Student: What surface does the binder cover on this heme NO-binding domain-containing protein from Bacteroidota?

Target: MKDETRVHGSIFFLLKKFIDHSFPAGTWETFLQEAGAEPDFEMTQNYPLAEISAILKVASRHTGKPANELKEAFGEYLVPDLFQLYGSYLRPEWKTYDVLMYTEKIMHGAVRKLNSTANPPILNVTAVSDELMFVDYFSKRRMGSLAVGIIKGIARYYNEYDKISVIPTTDPDAERVQIRLEFK

Starting binder, 70 residues: DDDDDEEEEEDAIAFFFALLYAFLMGMPLEEIYALLRAVAEERASSPEEAERIARRLERLFEEALRKLAQ

The predicted pose of the binder on its target:
Amino acid sequence: MKDETRVHGSIFFLLKKFIDHSFPAGTWETFLQEAGAEPDFEMTQNYPLAEISAILKVASRHTGKPANELKEAFGEYLVPDLFQLYGSYLRPEWKTYDVLMYTEKIMHGAVRKLNSTANPPILNVTAVSDELMFVDYFSKRRMGSLAVGIIKGIARYYNEYDKISVIPTTDPDAERVQIRLEFK
Amino acid sequence: DDDDDEEEEEDAIAFFFALLYAFLMGMPLEEIYALLRAVAEERASSPEEAERIARRLERLFEEALRKLAQ
Repeated sequence: MKDETRVHGSIFFLLKKFIDHSFPAGTWETFLQEAGAEPDFEMTQNYPLAEISAILKVASRHTGKPANELKEAFGEYLVPDLFQLYGSYLRPEWKTYDVLMYTEKIMHGAVRKLNSTANPPILNVTAVSDELMFVDYFSKRRMGSLAVGIIKGIARYYNEYDKISVIPTTDPDAERVQIRLEFK
Repeated sequence: DDDDDEEEEEDAIAFFFALLYAFLMGMPLEEIYALLRAVAEERASSPEEAERIARRLERLFEEALRKLAQ
């Protein structure tokens, strides 16, 4: 465990839900054991990012699916719970395009303030037209496939999954990832 | 009074986007709390308002954790 990068424990609870939904009973415990990961997670603690990666690598071996495909699927899985909890506060006329634009618009100032005292991850959204958008992801956590999955999950929430192409145009495991969205 | 209700709705919208951002970026707990405070400061006109908004966002986050744990 040389990776000092940490993530919030809620990600582990949600990963467990995803695995329990996607695989037979007992699979989560098997993946934890094979990954050498902590068997109990607390919502109020942080855990090494490497543990998420290790669990997904085990899942990749068991399913034969690339780890990035599983990360995207996990990201898609996360979105309904978030929208169930707080989606009712959003404008009813908003769709995927609007949510992504407002994420950057609302968060820009706060992230800039954090950048003066910490090195927060950066997400930039550039709307080239009504049909073309770029999401630029920069984070030492290298979670670009998760971000792609979450964007796809938002599209699914708005019944736009088959109307929006979401494609990383650079290596999704890099610290900097460009994601191209085409709106039909 | 009506203004207070609208302000709480805008705080909840800002919270939604802060939470979405935190998930997109995989942020650890201390970074999430720092983000929520930065959001509160961006929305506030005074230090007193910033503190009020920050406490509300923190309550929303703690509620979200409980619901996600279910």

Tutor: A largely hydrophobic, mostly helical surface, bordered by strands and loops. The binder's first helix lies against target residues including L82, Y86 and M107, with two more helices alongside. All structures and binding effects here are computed, not measured.

Student: What does the candidate with L19S, L20A and E42Q do to binding?

Tutor: Predicted binding holds steady, so the start remains the current lead. Binder position 19 loses target L82 and Y86, and 20 loses I154. Position 42 trades its salt bridge with target K113 for hydrogen bonds to the I106 and A110 backbone, perhaps offsetting those losses.

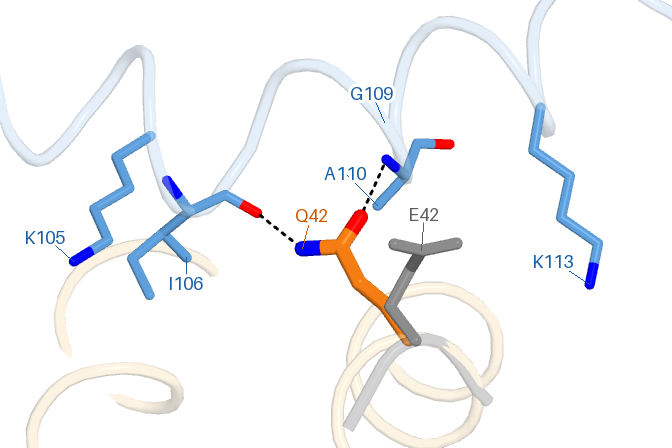
E42Q near target I106, A110 and K113, with the old side chain gray, the new orange and the target blue. Throughout, dashed lines are the polar contacts of just the one model drawn; some don't hold up in repeat predictions, and the text doesn't count them.

Student: Do P28M, E30S and F61T help or hurt?

Tutor: Neither, by prediction, and they are dropped. Binder position 28 swaps target R141 for N46, while the shorter S30 loses its hydrogen bond to N46. Position 61 had little contact to lose.

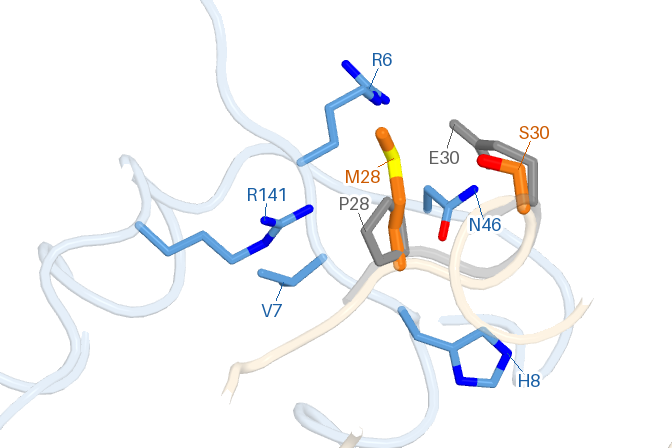
P28M and E30S near target R6, V7, N46 and R141.

Student: Tell me what P28T alone does to affinity.

Tutor: It leaves computed affinity about unchanged and is not kept. Proline rests against target R6, V7 and R141, while threonine only grazes them, suggesting this loop packing contributes little.

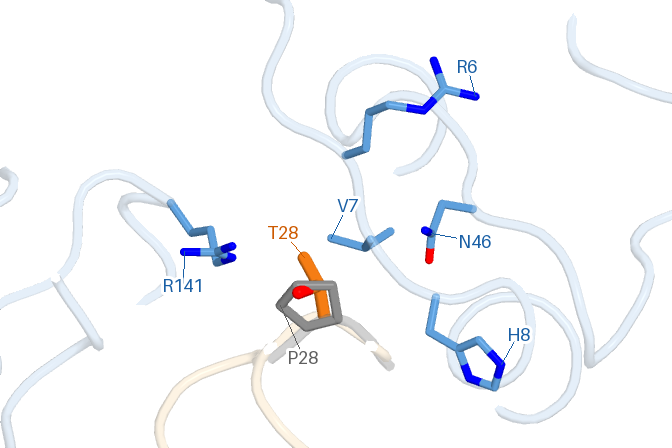
P28T beside target R6, V7, H8 and R141.

Student: Imagine the current lead with F15Y, L24F and A38K. How does it compare?

Tutor: Predicted affinity is comparable, so the lead stands. Binder position 15 loses target Y86, the larger F24 leaves A147 for L78 and L82, and K38 reaches beyond A110 to K113 and L114. Individual effects could be cancelling.

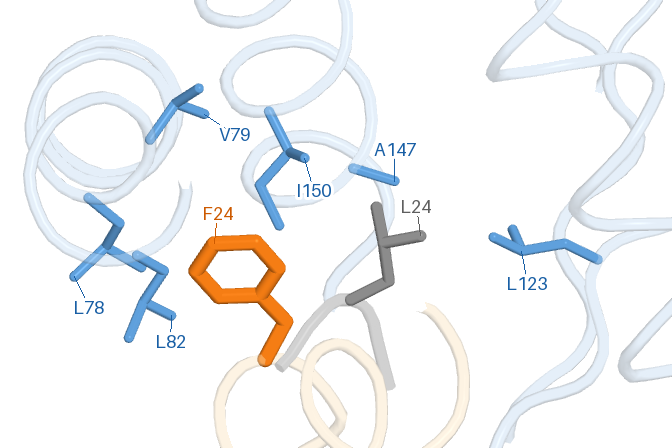
L24F among target L78, L82, A147 and I150.

Student: What does A12K do to binding?

Tutor: It strengthens predicted binding, and this candidate becomes the current lead. Both residues touch target Y89, but lysine's long chain can plausibly cover more of the ring. Nearby, binder I13 shifts from Y89 to target W94, and binder F15 picks up Y89.

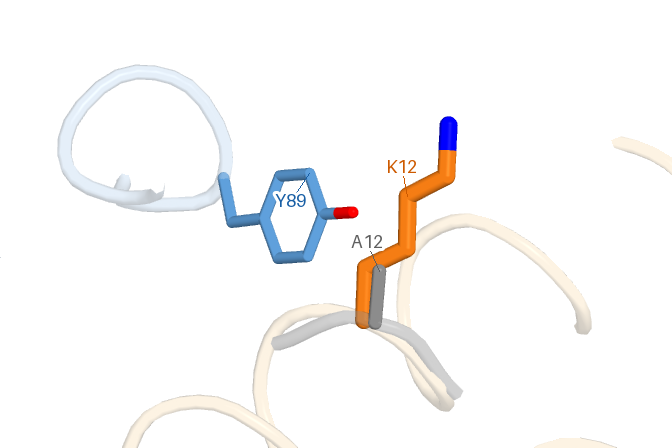
A12K beside target Y89.

Student: Does K12M help or hurt?

Tutor: Neither in the model, so K12 stays. Methionine keeps target Y89 and adds Y86. Since an uncharged chain does about as well, length probably matters more than charge.

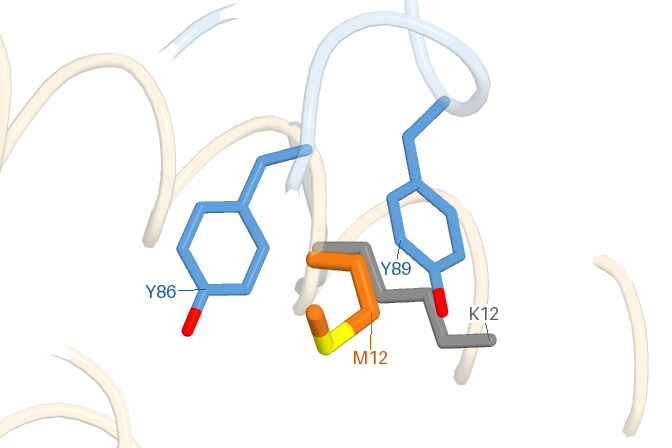
K12M beside target Y86 and Y89.

Student: And the effect of E31K on affinity?

Tutor: Essentially none is predicted, and E31 stays. The charge reversal removes a salt bridge to target R141, leaving lysine just brushing L114. That pair seems dispensable, perhaps because water competes for both charges.

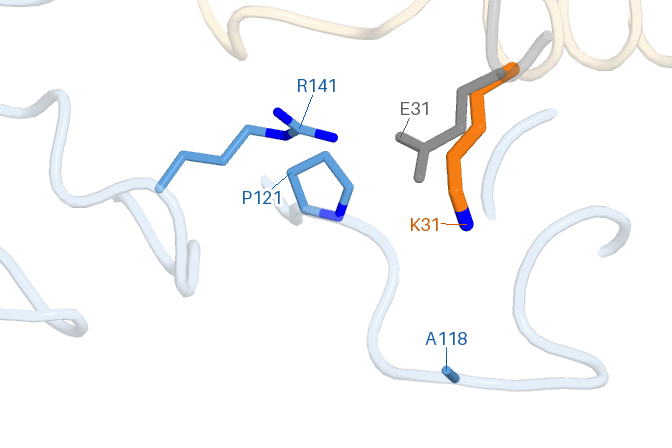
E31K near target P121 and R141.

Student: How would a version differing only by G26V compare?

Tutor: It has higher predicted affinity and takes over as the current lead. This binder loop position keeps its backbone hydrogen bond to target R141 and now also packs against V7 and M143. Valine likely fills hydrophobic space that glycine leaves empty.

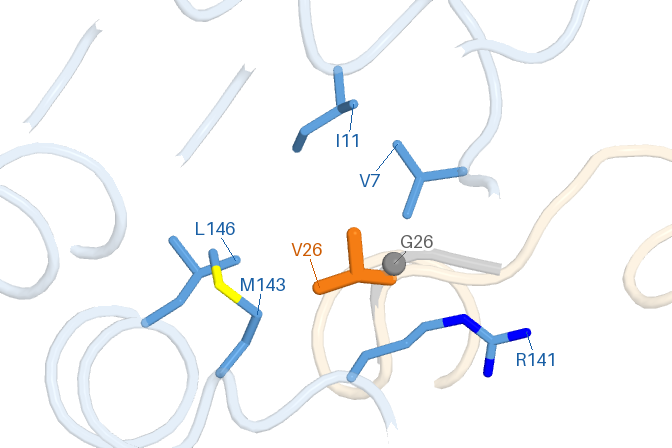
G26V among target V7, R141 and M143.

Student: What do L20M, E41Y and E63Q do to binding?

Tutor: Nothing notable is predicted, so none carries forward. Binder position 20 exchanges one hydrophobic partner, target I154, for another, V99. Position 41 loses its salt bridge to target K113, and 63 remains on the fringe of Y86.

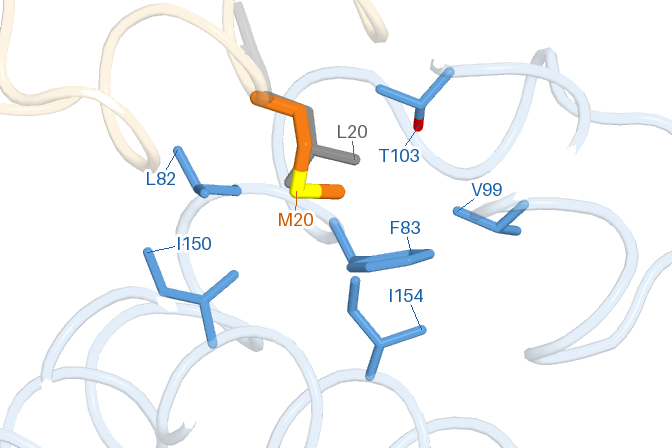
L20M near target V99 and I154.

Student: Do F15V, P28T and F61L help or hurt?

Tutor: They help predicted binding, and all three enter the current lead. Binder V15 still touches target Y86, position 28 moves from V7 to R6 and N46, and 61 has no lasting contact either way. Binder F23 also gains target S10 and L78. The smaller side chains may let the helices settle differently, but no single edit can be credited, and P28T alone was neutral in the starting design.

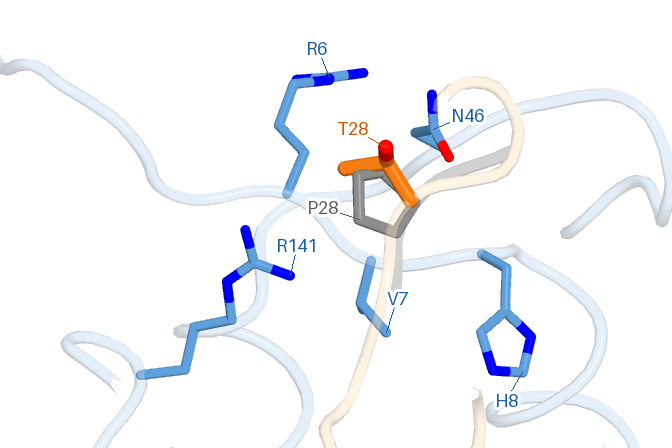
P28T near target R6, V7 and N46.

Student: Tell me what D4E, M25F and Y33R do to affinity.

Tutor: Computed affinity stays level, and they are set aside. Binder positions 4 and 33 make no stable contact before or after. F25 retains methionine's partners, target P121, I122, L123 and Y137, and adds S139.

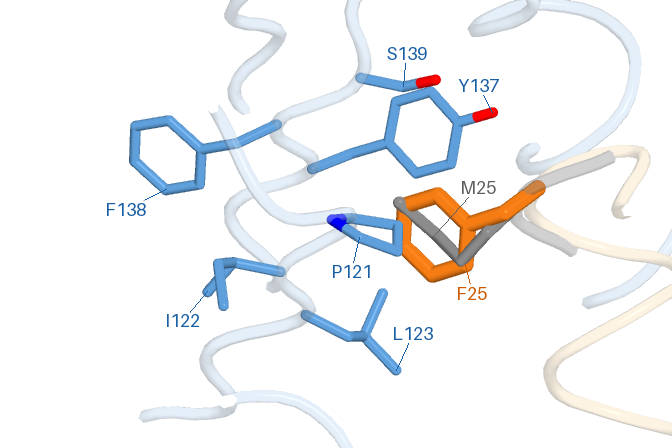
M25F near target P121, L123, Y137 and S139.

Student: Imagine the current lead with only F17I.

Tutor: Expect comparable affinity, so F17 remains. Isoleucine loses target L90, W94 and V99, keeps Y102, T103 and I106, and gains M107. This hydrophobic pocket apparently does not require a ring.

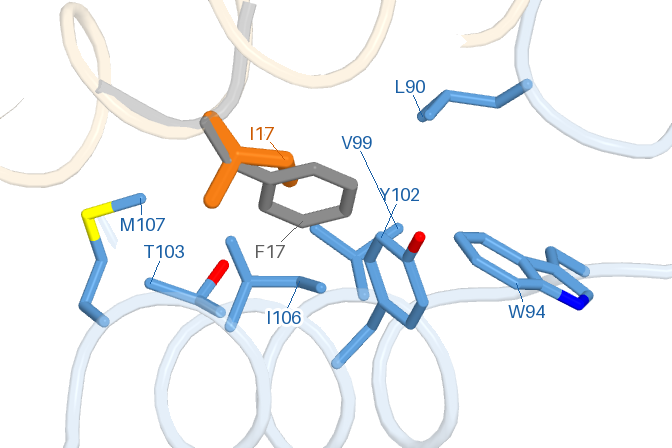
F17I among target W94, Y102, I106 and M107.

Student: What does R43Q do to binding?

Tutor: Predicted binding holds steady, and the edit is dropped. Neither binder side chain has a lasting target contact, which may be why losing the charge matters little.

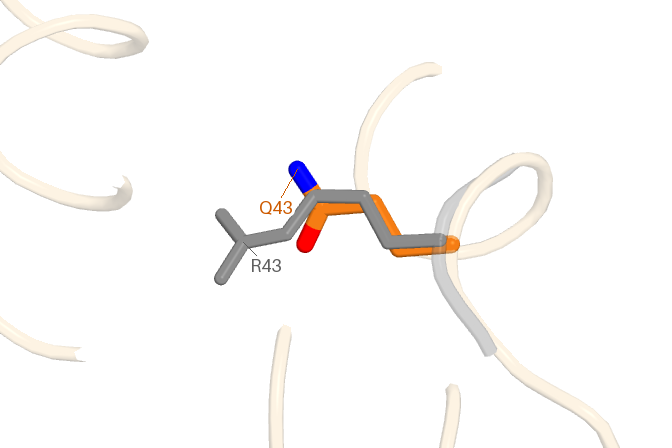
R43Q, with no target residue close enough to draw.

Student: Does M25F help or hurt by itself?

Tutor: Neither, as modelled, so M25 stays. The ring again adds target S139, but methionine may already fill this spot adequately.

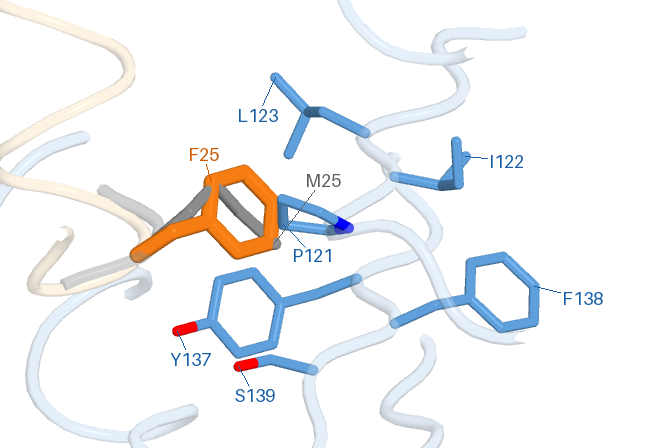
M25F beside target I122, Y137 and S139.

Student: And what does R59E do to affinity?

Tutor: It leaves predicted affinity about the same and is not adopted. Position 59, on the binder's third helix, engages the target with neither charge.

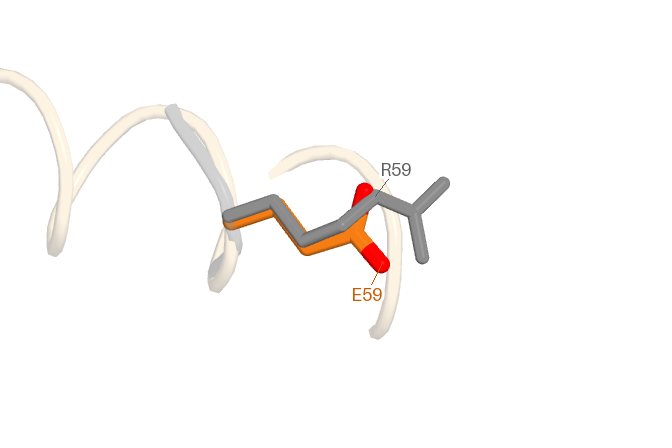
R59E, with no target residue near enough to show.

Student: Which design is best overall?

Tutor: The one carrying A12K, F15V, G26V, P28T and F61L. It is predicted to bind far better than the start, with a confidently modelled interface where binder K12 also hydrogen-bonds to target Y89.

Final binder: DDDDDEEEEEDKIAVFFALLYAFLMVMTLEEIYALLRAVAEERASSPEEAERIARRLERLLEEALRKLAQ

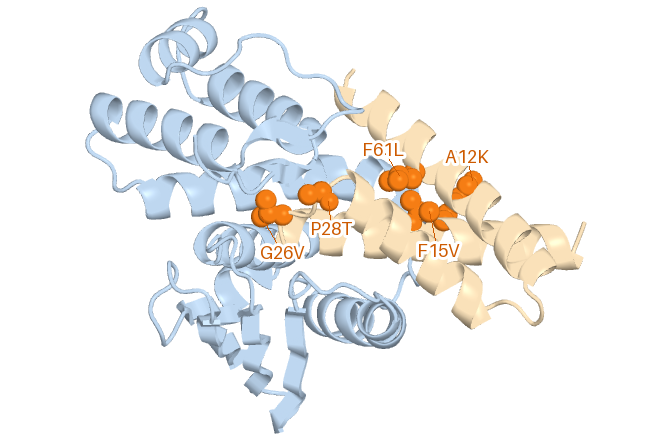
The final complex, with the target pale blue, the binder pale orange and changed side chains as orange spheres.

Student: So what does this target want from a binder?

Tutor: The predictions favor a hydrophobic first helix, with binder F16, F17, Y21, F23, L24 and M25 carrying the core. Y21 also hydrogen-bonds to the target backbone at P121 and L123, though it, F16 and F23 were never varied. Position 17 accepts phenylalanine or isoleucine, and 25 methionine or phenylalanine.

The clearest predicted gains come from enlarging small residues: a long side chain at binder 12 against target Y89, and valine at 26 against V7 and M143. V15, T28 and L61 are favored as a set. No candidate is clearly worse than its lead, so what to avoid is mainly unproductive change: extra bulk at 25, charge edits away from the interface, and reliance on the salt bridges to target R141 and K113.